# A minibinder against the TIR domain of a Helicobacter Cap12/Pycsar effector

The starting design is an 81-residue minibinder that meets its target with a short N-terminal strand and two helices. The target is a CD-NTase-associated protein 12/Pycsar effector TIR domain-containing protein from Helicobacter.

Target sequence: MQKILFSPAFKTLILAHLKDILTFLLEKGVGFNIMCDMKHTHFDPVLPEHISSTFGDVATFVLTGYSFESIVLQKDGIDFEAGFGSENMVSLVHIAYEGVVLIYLHDSDLLRDISLFTNVSHPFFYDISAEELNEIASVQEEGLEHSRLAFTSNPENSKFLKNN

Starting design: QVIRLTRATMAESVDRMLERLAARDDDDDDDDFVAEEAERLQEGLEEMRDELAQDDDDEPTSQELAQFLRLLAAFLDFNSQ

Computed backbone of the complex, before any changes:
């Protein structure tokens, strides 16, 4: 397990990077897909159970058109309006920044899903619970000097480091 | 619009990623590092496809979800190069 990825300092860095990416997309008027952890996603009004039960632990919102135009970047998360179900029930969606898993473009001309942001610290990438993550974060405060040694143990993480 | 992650939608995504990797093989004059990366990604996606086919339950396990997300992130990164 790459423990530096769960340190408070790295989380602050990656969430700042996320906010920069979102700000850029909004300034350029570029729609995007946002994959999120449903534990950090809230609806106002609360969705009927027959709709909310279909989401599971992870869902992707396609933010184009009206939903994109409604985006507001709050201090702790992104807000937007979206319609749900066959009746297009409108709800205000709030996703905490820490709950964002992936952001990517879908350009129909290129049929390419271009990666714009990966929350490499998100527990979904590592099959760990929030409790395990909190335990790792507490240990990271004590063992920052050792973190460089563990960072390259996962080939996928090493690739992201090299290409970022 | 909302895209939900189920065993079925993950399998569809894996199949699409494999199709896109296969489409580049005959026409690519890429260096050895890109070809090796494509091969590793293809092998991982094929393993994921096999795992997803073993169970008809619509809900993925936490291990399957983690594996899928790592493969998706790697594919998106590879495809953006």
């Amino acid at each position: 397990m790459q423990k530096i990825l769960f340190s408070p300092a790295f989380k602050t860095l990656i969430l700042a990077h996320l906010k920069d990416i979102l700000t850029f997309l909004l300034e350029k008027g570029v729609g995007f897909n946002i994959m999120c952890d449903m534990k950090h996603t809230h609806f106002d009004p609360v969705l009927p159970e027959h709709i909310s039960s279909t989401f599971g632990d992870v869902a992707t919102f396609v933010l184009t058109g009206y939903s994109f135009e409604s985006i507001v970047l709050q201090k702790d998360g992104i807000d937007f309006e979206a319609g749900f179900g066959s009746e297009n029930m409108v709800s205000l969606v709030h996703i905490a920044y820490e709950g964002v898993v992936l952001i990517y473009l879908h350009d129909s001309d290129l049929l390419r899903d271009i990666s714009l942001f990966t929350n490499v610290s998100h527990p979904f990438f590592y099959d760990i619970s929030a409790e395990e993550l909190n335990e790792i974060a507490s240990v990271q405060e004590e063992g920052l000097e050792h973190s460089r040694l563990a960072f390259t143990s996962n080939p996928e993480n090493s690739k992201f480091l090299k290409n970022n | 619009q909302v895209i939900r992650l189920t065993r079925a939608t993950m399998a569809e995504s894996v199949d699409r990623m494999l199709e896109r990797l296969a489409a580049r093989d005959d026409d690519d004059d890429d260096d050895d590092f890109v070809a090796e990366e494509a091969e590793r990604l293809q092998e991982g996606l094929e393993e994921m496809r096999d795992e997803l086919a073993q169970d008809d339950d619509d809900e993925p396990t936490s291990q399957e979800l983690a594996q899928f997300l790592r493969l998706l992130a790697a594919f998106l990164d590879f495809n953006s190069q």

The binder's strand pairs with the target strand carrying Thr60 and Val62. Its third helix lays Leu65, Leu69, Leu72 and Leu76 across a largely hydrophobic surface that includes target Met35, Val58, Leu102, Tyr104, Phe124 and Phe125, while arginines on its first helix reach target Leu111 and Asp113.

All structures and binding outcomes here are computed predictions, not experimental measurements. Each design is made from, and compared with, the best so far, called the parent.

## The start of the third helix

Mutating binder Gln63 to Arg leaves predicted binding about the same. The glutamine rests against target Asp127, whereas the arginine hydrogen-bonds to it through the binder's backbone. Binder Ala66 and Leu69 pick up contacts with target Phe125 and Val101 respectively, to no evident benefit, and the parent is retained.

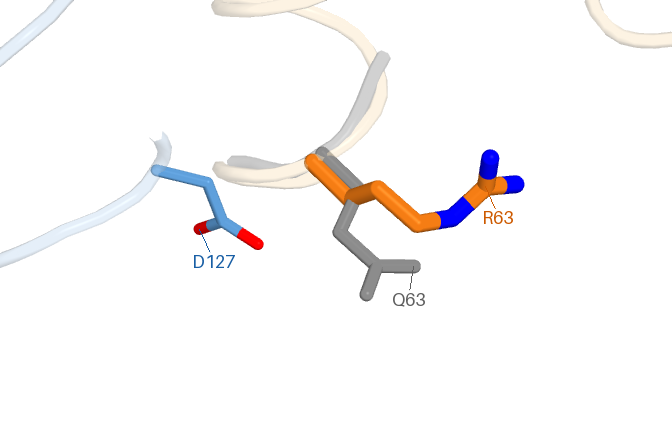
Binder Gln63 to Arg beside target Asp127, with the old side chain in gray, the new one in orange and the target in blue. These views use one predicted model apiece and draw its polar contacts as dashes; only those that persist from model to model count as bonds in the text.

Predicted binding is weaker when binder Ser62 is changed to Pro. The serine hydrogen-bonds to target Asp127, and proline has neither a hydroxyl nor a backbone NH to donate. That loss is a plausible cause, although the proline cannot be placed reliably. Ser62 stays.

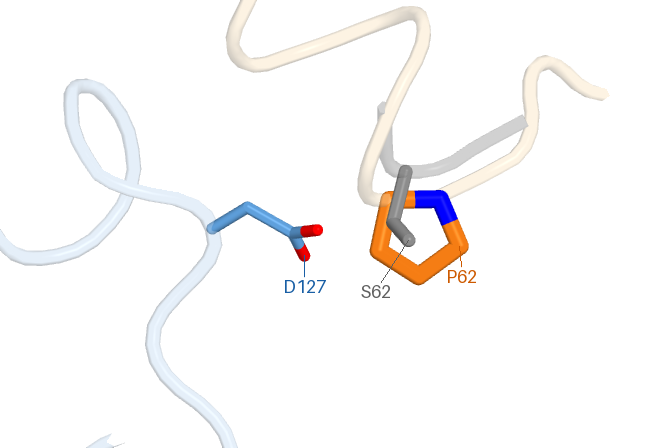
Binder Ser62 to Pro, with target Asp127.

## The paired strand and the first helix

Changing binder Arg4 to Pro makes predicted binding much stronger. Proline gives up the arginine's hydrogen bond to the backbone of target Thr54 but still lies against Thr54 and Phe55. Next door, binder Leu5 loses contact with target Met35 and gains a backbone hydrogen bond to target Val58, extending the strand pairing. Proline's ring restricts the backbone and may hold it in a shape suited to that pairing. The extra contacts of binder Ala66 and Leu69 also reappear, though they brought no gain with Arg63. This design becomes the parent.

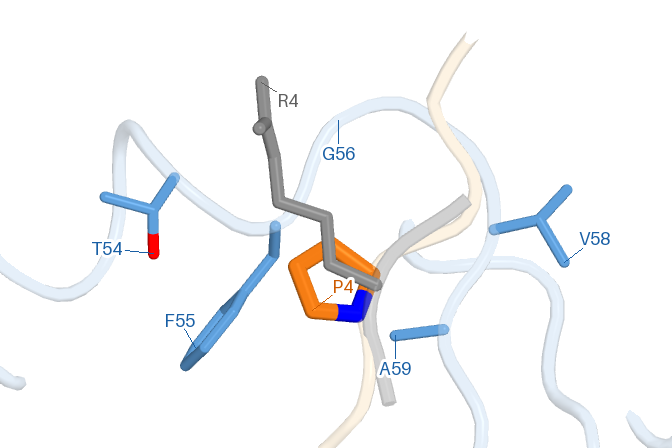
Binder Arg4 to Pro, with target Thr54, Phe55 and Val58.

With binder Gln1 mutated to Ser, predicted binding is essentially unchanged. Serine loses the glutamine's packing against target Val62 but keeps the backbone hydrogen bond to it, suggesting that the side chain contributes little. The mutation is not kept.

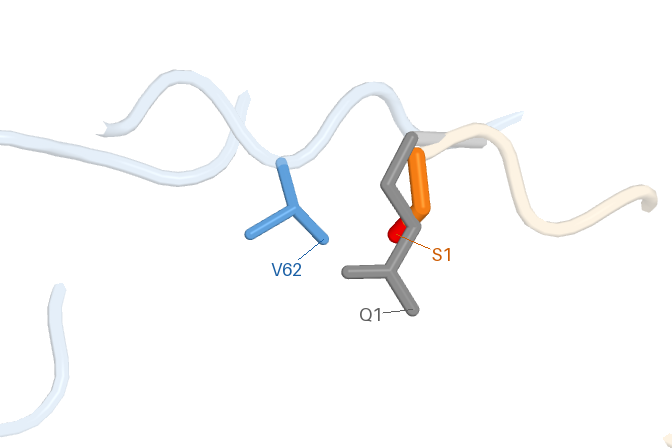
Binder Gln1 to Ser, next to target Val62.

In the first helix, binder Arg20 to Trp makes no appreciable difference to predicted binding. The arginine hydrogen-bonds to the backbone of target Leu111 and lies against target Arg112, while tryptophan only grazes both. These contacts appear dispensable, and the parent stands.

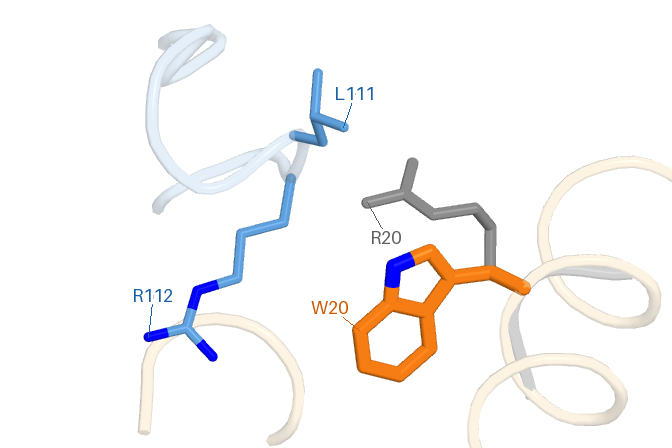
Binder Arg20 to Trp near target Leu111 and Arg112, with the old binder superimposed on the new pose.

## The hydrophobic face of the third helix

The mutation of binder Leu65 to Lys gives much weaker predicted binding. Leucine sits against target Val58 and Phe124, and lysine exchanges these contacts for a salt bridge with target Asp57. Binder Gln1, Pro4 and Ala66 each lose a packing contact as well. The ion pair apparently cannot replace the nonpolar packing, and Leu65 is retained.

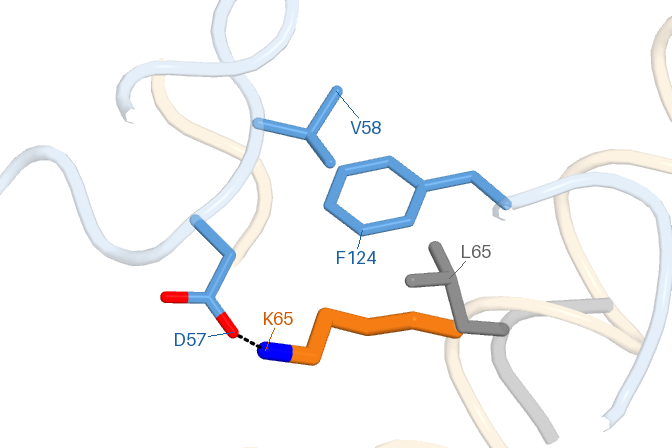
Binder Leu65 to Lys, among target Asp57, Val58 and Phe124.

When binder Leu72 is changed to Phe, predicted binding is stronger. Leucine reaches only target Leu102, whereas the aromatic ring also meets target Met35 and Tyr104. The larger, flat side chain probably covers hydrophobic surface that leucine leaves open. Binder Gln1 loses its packing against target Val62, a contact that already looked unimportant. Phe72 joins Pro4 in the parent.

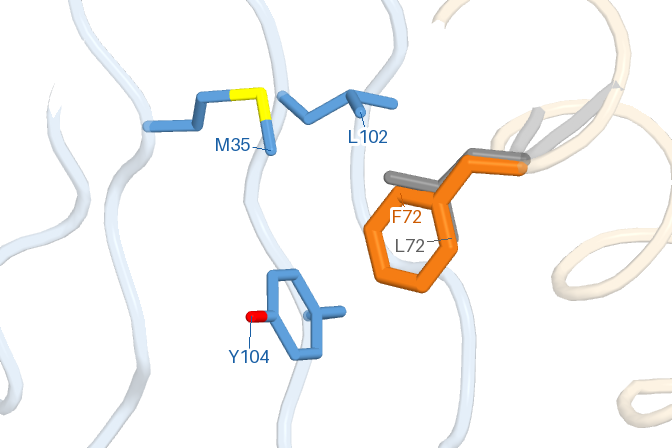
Binder Leu72 to Phe, with target Met35, Leu102 and Tyr104.

Binder Ala66 to Leu weakens predicted binding. Leucine keeps the alanine's contacts with target Phe125 and Asp127 and adds target Tyr126, but the hydrogen bond from binder Ser62 to target Asp127 disappears. The added bulk may disturb the close approach of this end of the helix, a reading consistent with the result for Pro62. Alanine remains.

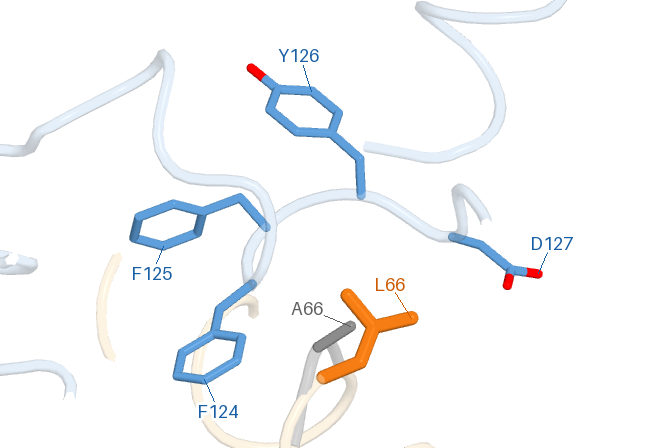
Binder Ala66 to Leu, beside target Phe125, Tyr126 and Asp127.

Mutating binder Leu76 to Ser results in weaker predicted binding. Leucine spans target Tyr104, Asp113 and Ser115, of which serine reaches only Ser115. Binder Phe72 also trades its contact with target Met35 for one with target Asp113. Leu76 thus seems both to cover the target's sheet and to help seat the neighbouring ring, and it is kept.

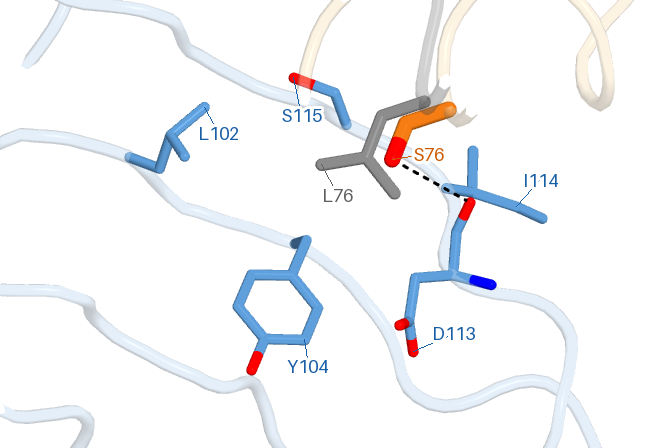
Binder Leu76 to Ser, with target Tyr104, Asp113 and Ser115.

With binder Leu69 changed to Trp, predicted binding is far weaker. Leucine nestles among target Met35, Val101, Phe124 and Phe125. Tryptophan keeps Met35 and Phe124 but otherwise meets target Val58 and Thr60, and the binder shifts. Although binder Ile3 gains some packing, Pro4 leaves target Thr54 and Phe55, and binder Leu5 loses its backbone bond to target Val58. Binder Arg20 also approaches the like charge of target Arg112. The indole is probably too large for this site, and the design is discarded.

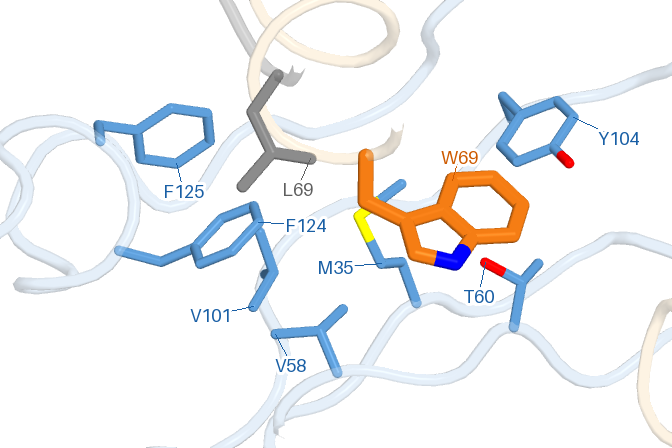
Binder Leu69 to Trp, among target Met35, Val58, Thr60, Val101, Phe124 and Phe125.

## The strand, the third helix and their margins

Combining binder Gln1 to Asp with Phe72 to Leu makes predicted binding weaker. Aspartate preserves the backbone bond to target Val62, while the restored leucine loses target Met35 and Tyr104 and touches only Leu102. The earlier single mutation at position 72 points to the missing ring as the likely cause, although an effect of the aspartate is not excluded. Neither mutation is carried forward.

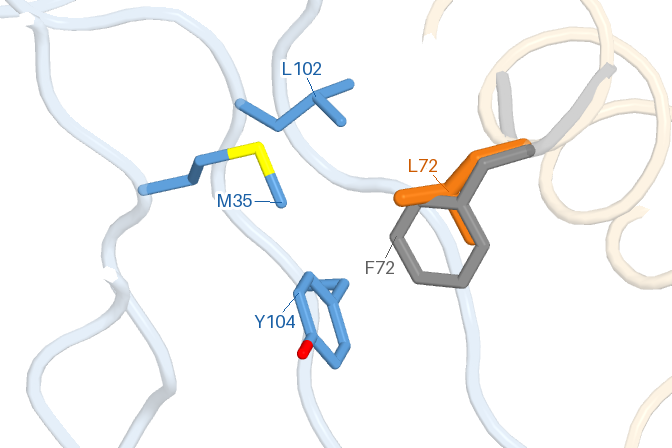
Binder Phe72 to Leu, with target Met35, Leu102 and Tyr104.

Binder Gln1 to Met, together with Leu65 to Val, leaves predicted binding roughly level. Methionine keeps the backbone bond to target Val62 and adds packing there, while valine holds target Phe124 but no longer reaches target Val58. A smaller nonpolar residue seems more acceptable at position 65 than lysine, though the two mutations could be offsetting each other. The parent is unchanged.

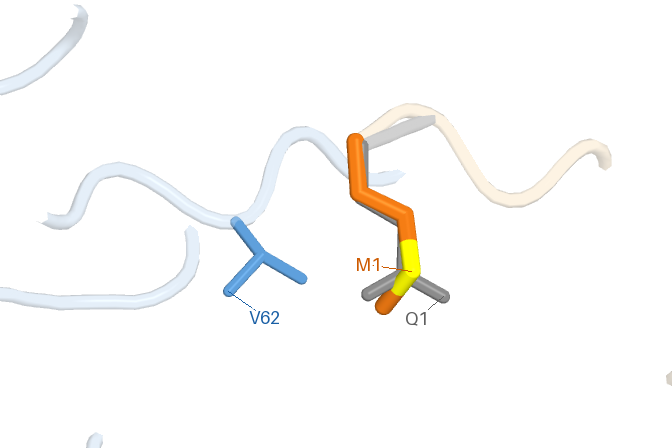
Binder Gln1 to Met, next to target Val62.

A design carrying binder Pro4 to Tyr and Leu69 to Lys has much weaker predicted binding. The binder adopts a different pose, in which tyrosine only brushes target Thr54 and Gly85. Lysine leaves the leucine's hydrophobic site and hydrogen-bonds to the backbone of target Phe55 and Val58. Both the loss of proline's rigidity and the cost of burying a charge are plausible causes, and this design cannot separate them. It is set aside.

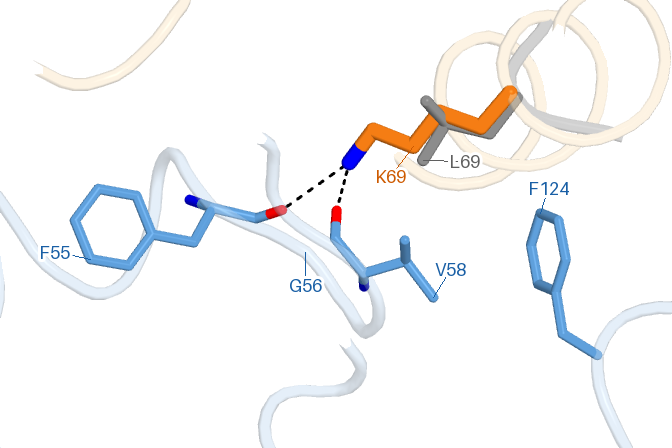
Binder Leu69 to Lys near target Phe55, Val58 and Phe124, with the old binder superimposed on the new pose.

Pairing binder Glu59 to Lys with Ser80 to Lys gives stronger predicted binding. Glu59, in a loop, has no stable contact with the target, and its replacement only just reaches target Asp57, where a positive charge may be more welcome. Lys80 keeps the serine's hydrogen bond to the backbone of target Ser115, adds one to its side chain, and lies along target Ile114 and Ser115. Binder Leu76 also gains contact with target Ile114, while binder Arg20 loses a salt bridge to target Asp113. Neither lysine can be credited alone, and both pass into the parent.

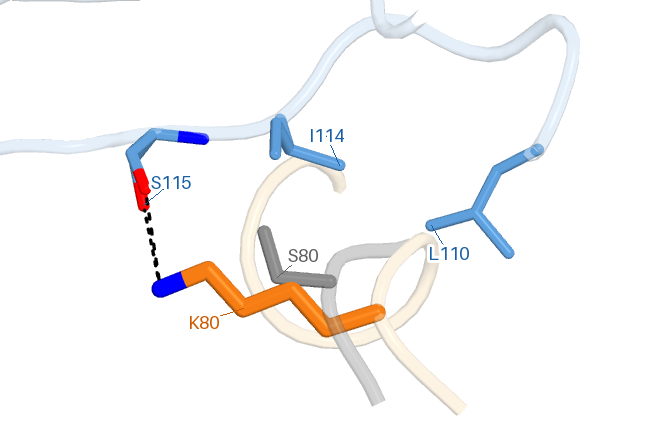
Binder Ser80 to Lys, with target Leu110, Ile114 and Ser115.

When binder Gln1 to Ser is combined with Gln63 to Arg, predicted binding stays about the same. Serine maintains the backbone bond to target Val62, and either residue at position 63 makes only glancing contact with target Asp127. This agrees with the neutral effect of each mutation alone, and the parent is retained.

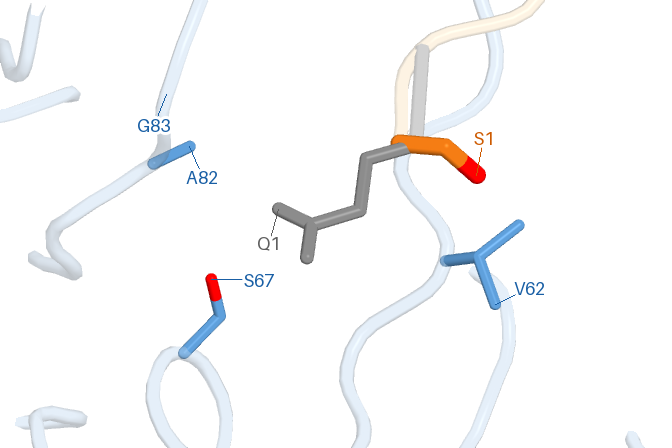
Binder Gln1 to Ser, with target Val62, Ser67, Ala82 and Gly83.

## The interface as a whole

The best design carries Arg4 to Pro, Glu59 to Lys, Leu72 to Phe and Ser80 to Lys. Its predicted binding is much stronger than that of the starting design, and its interface is modelled with confidence.

Final sequence: QVIPLTRATMAESVDRMLERLAARDDDDDDDDFVAEEAERLQEGLEEMRDELAQDDDDKPTSQELAQFLRLFAAFLDFNKQ

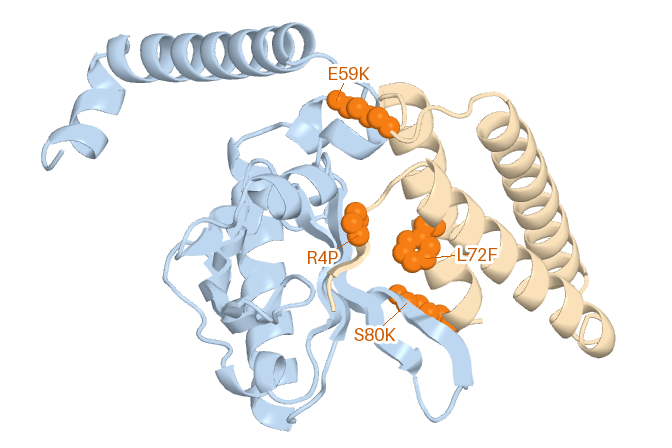
The whole final complex, with the target in pale blue, the binder in pale orange and the side chains that differ from the start as orange spheres.

The predictions favor a binder that pairs one strand with the target and lays a closely fitted helix beside it. Binder positions 1, 3 and 5 make backbone bonds to target Val62, Thr60 and Val58, and binder Val2 sits against target Phe55, Phe61 and Phe84. Proline is preferred at position 4, probably for the shape it gives the backbone.

Along the binder's helix, the preferred size depends on the site: a small alanine at 66, a medium aliphatic leucine at 69, an aromatic ring at 72, and nonpolar side chains at 65 and 76. At the margins, the predictions favor a hydrogen-bond donor at 62 for target Asp127 and, as a pair, lysines at 59 and 80. The side chains at binder positions 1, 20 and 63 appear to matter little. The changes to avoid are proline at 62, lysine in the hydrophobic sites at 65 and probably 69, extra bulk at 66 or 69, and a small polar residue at 76.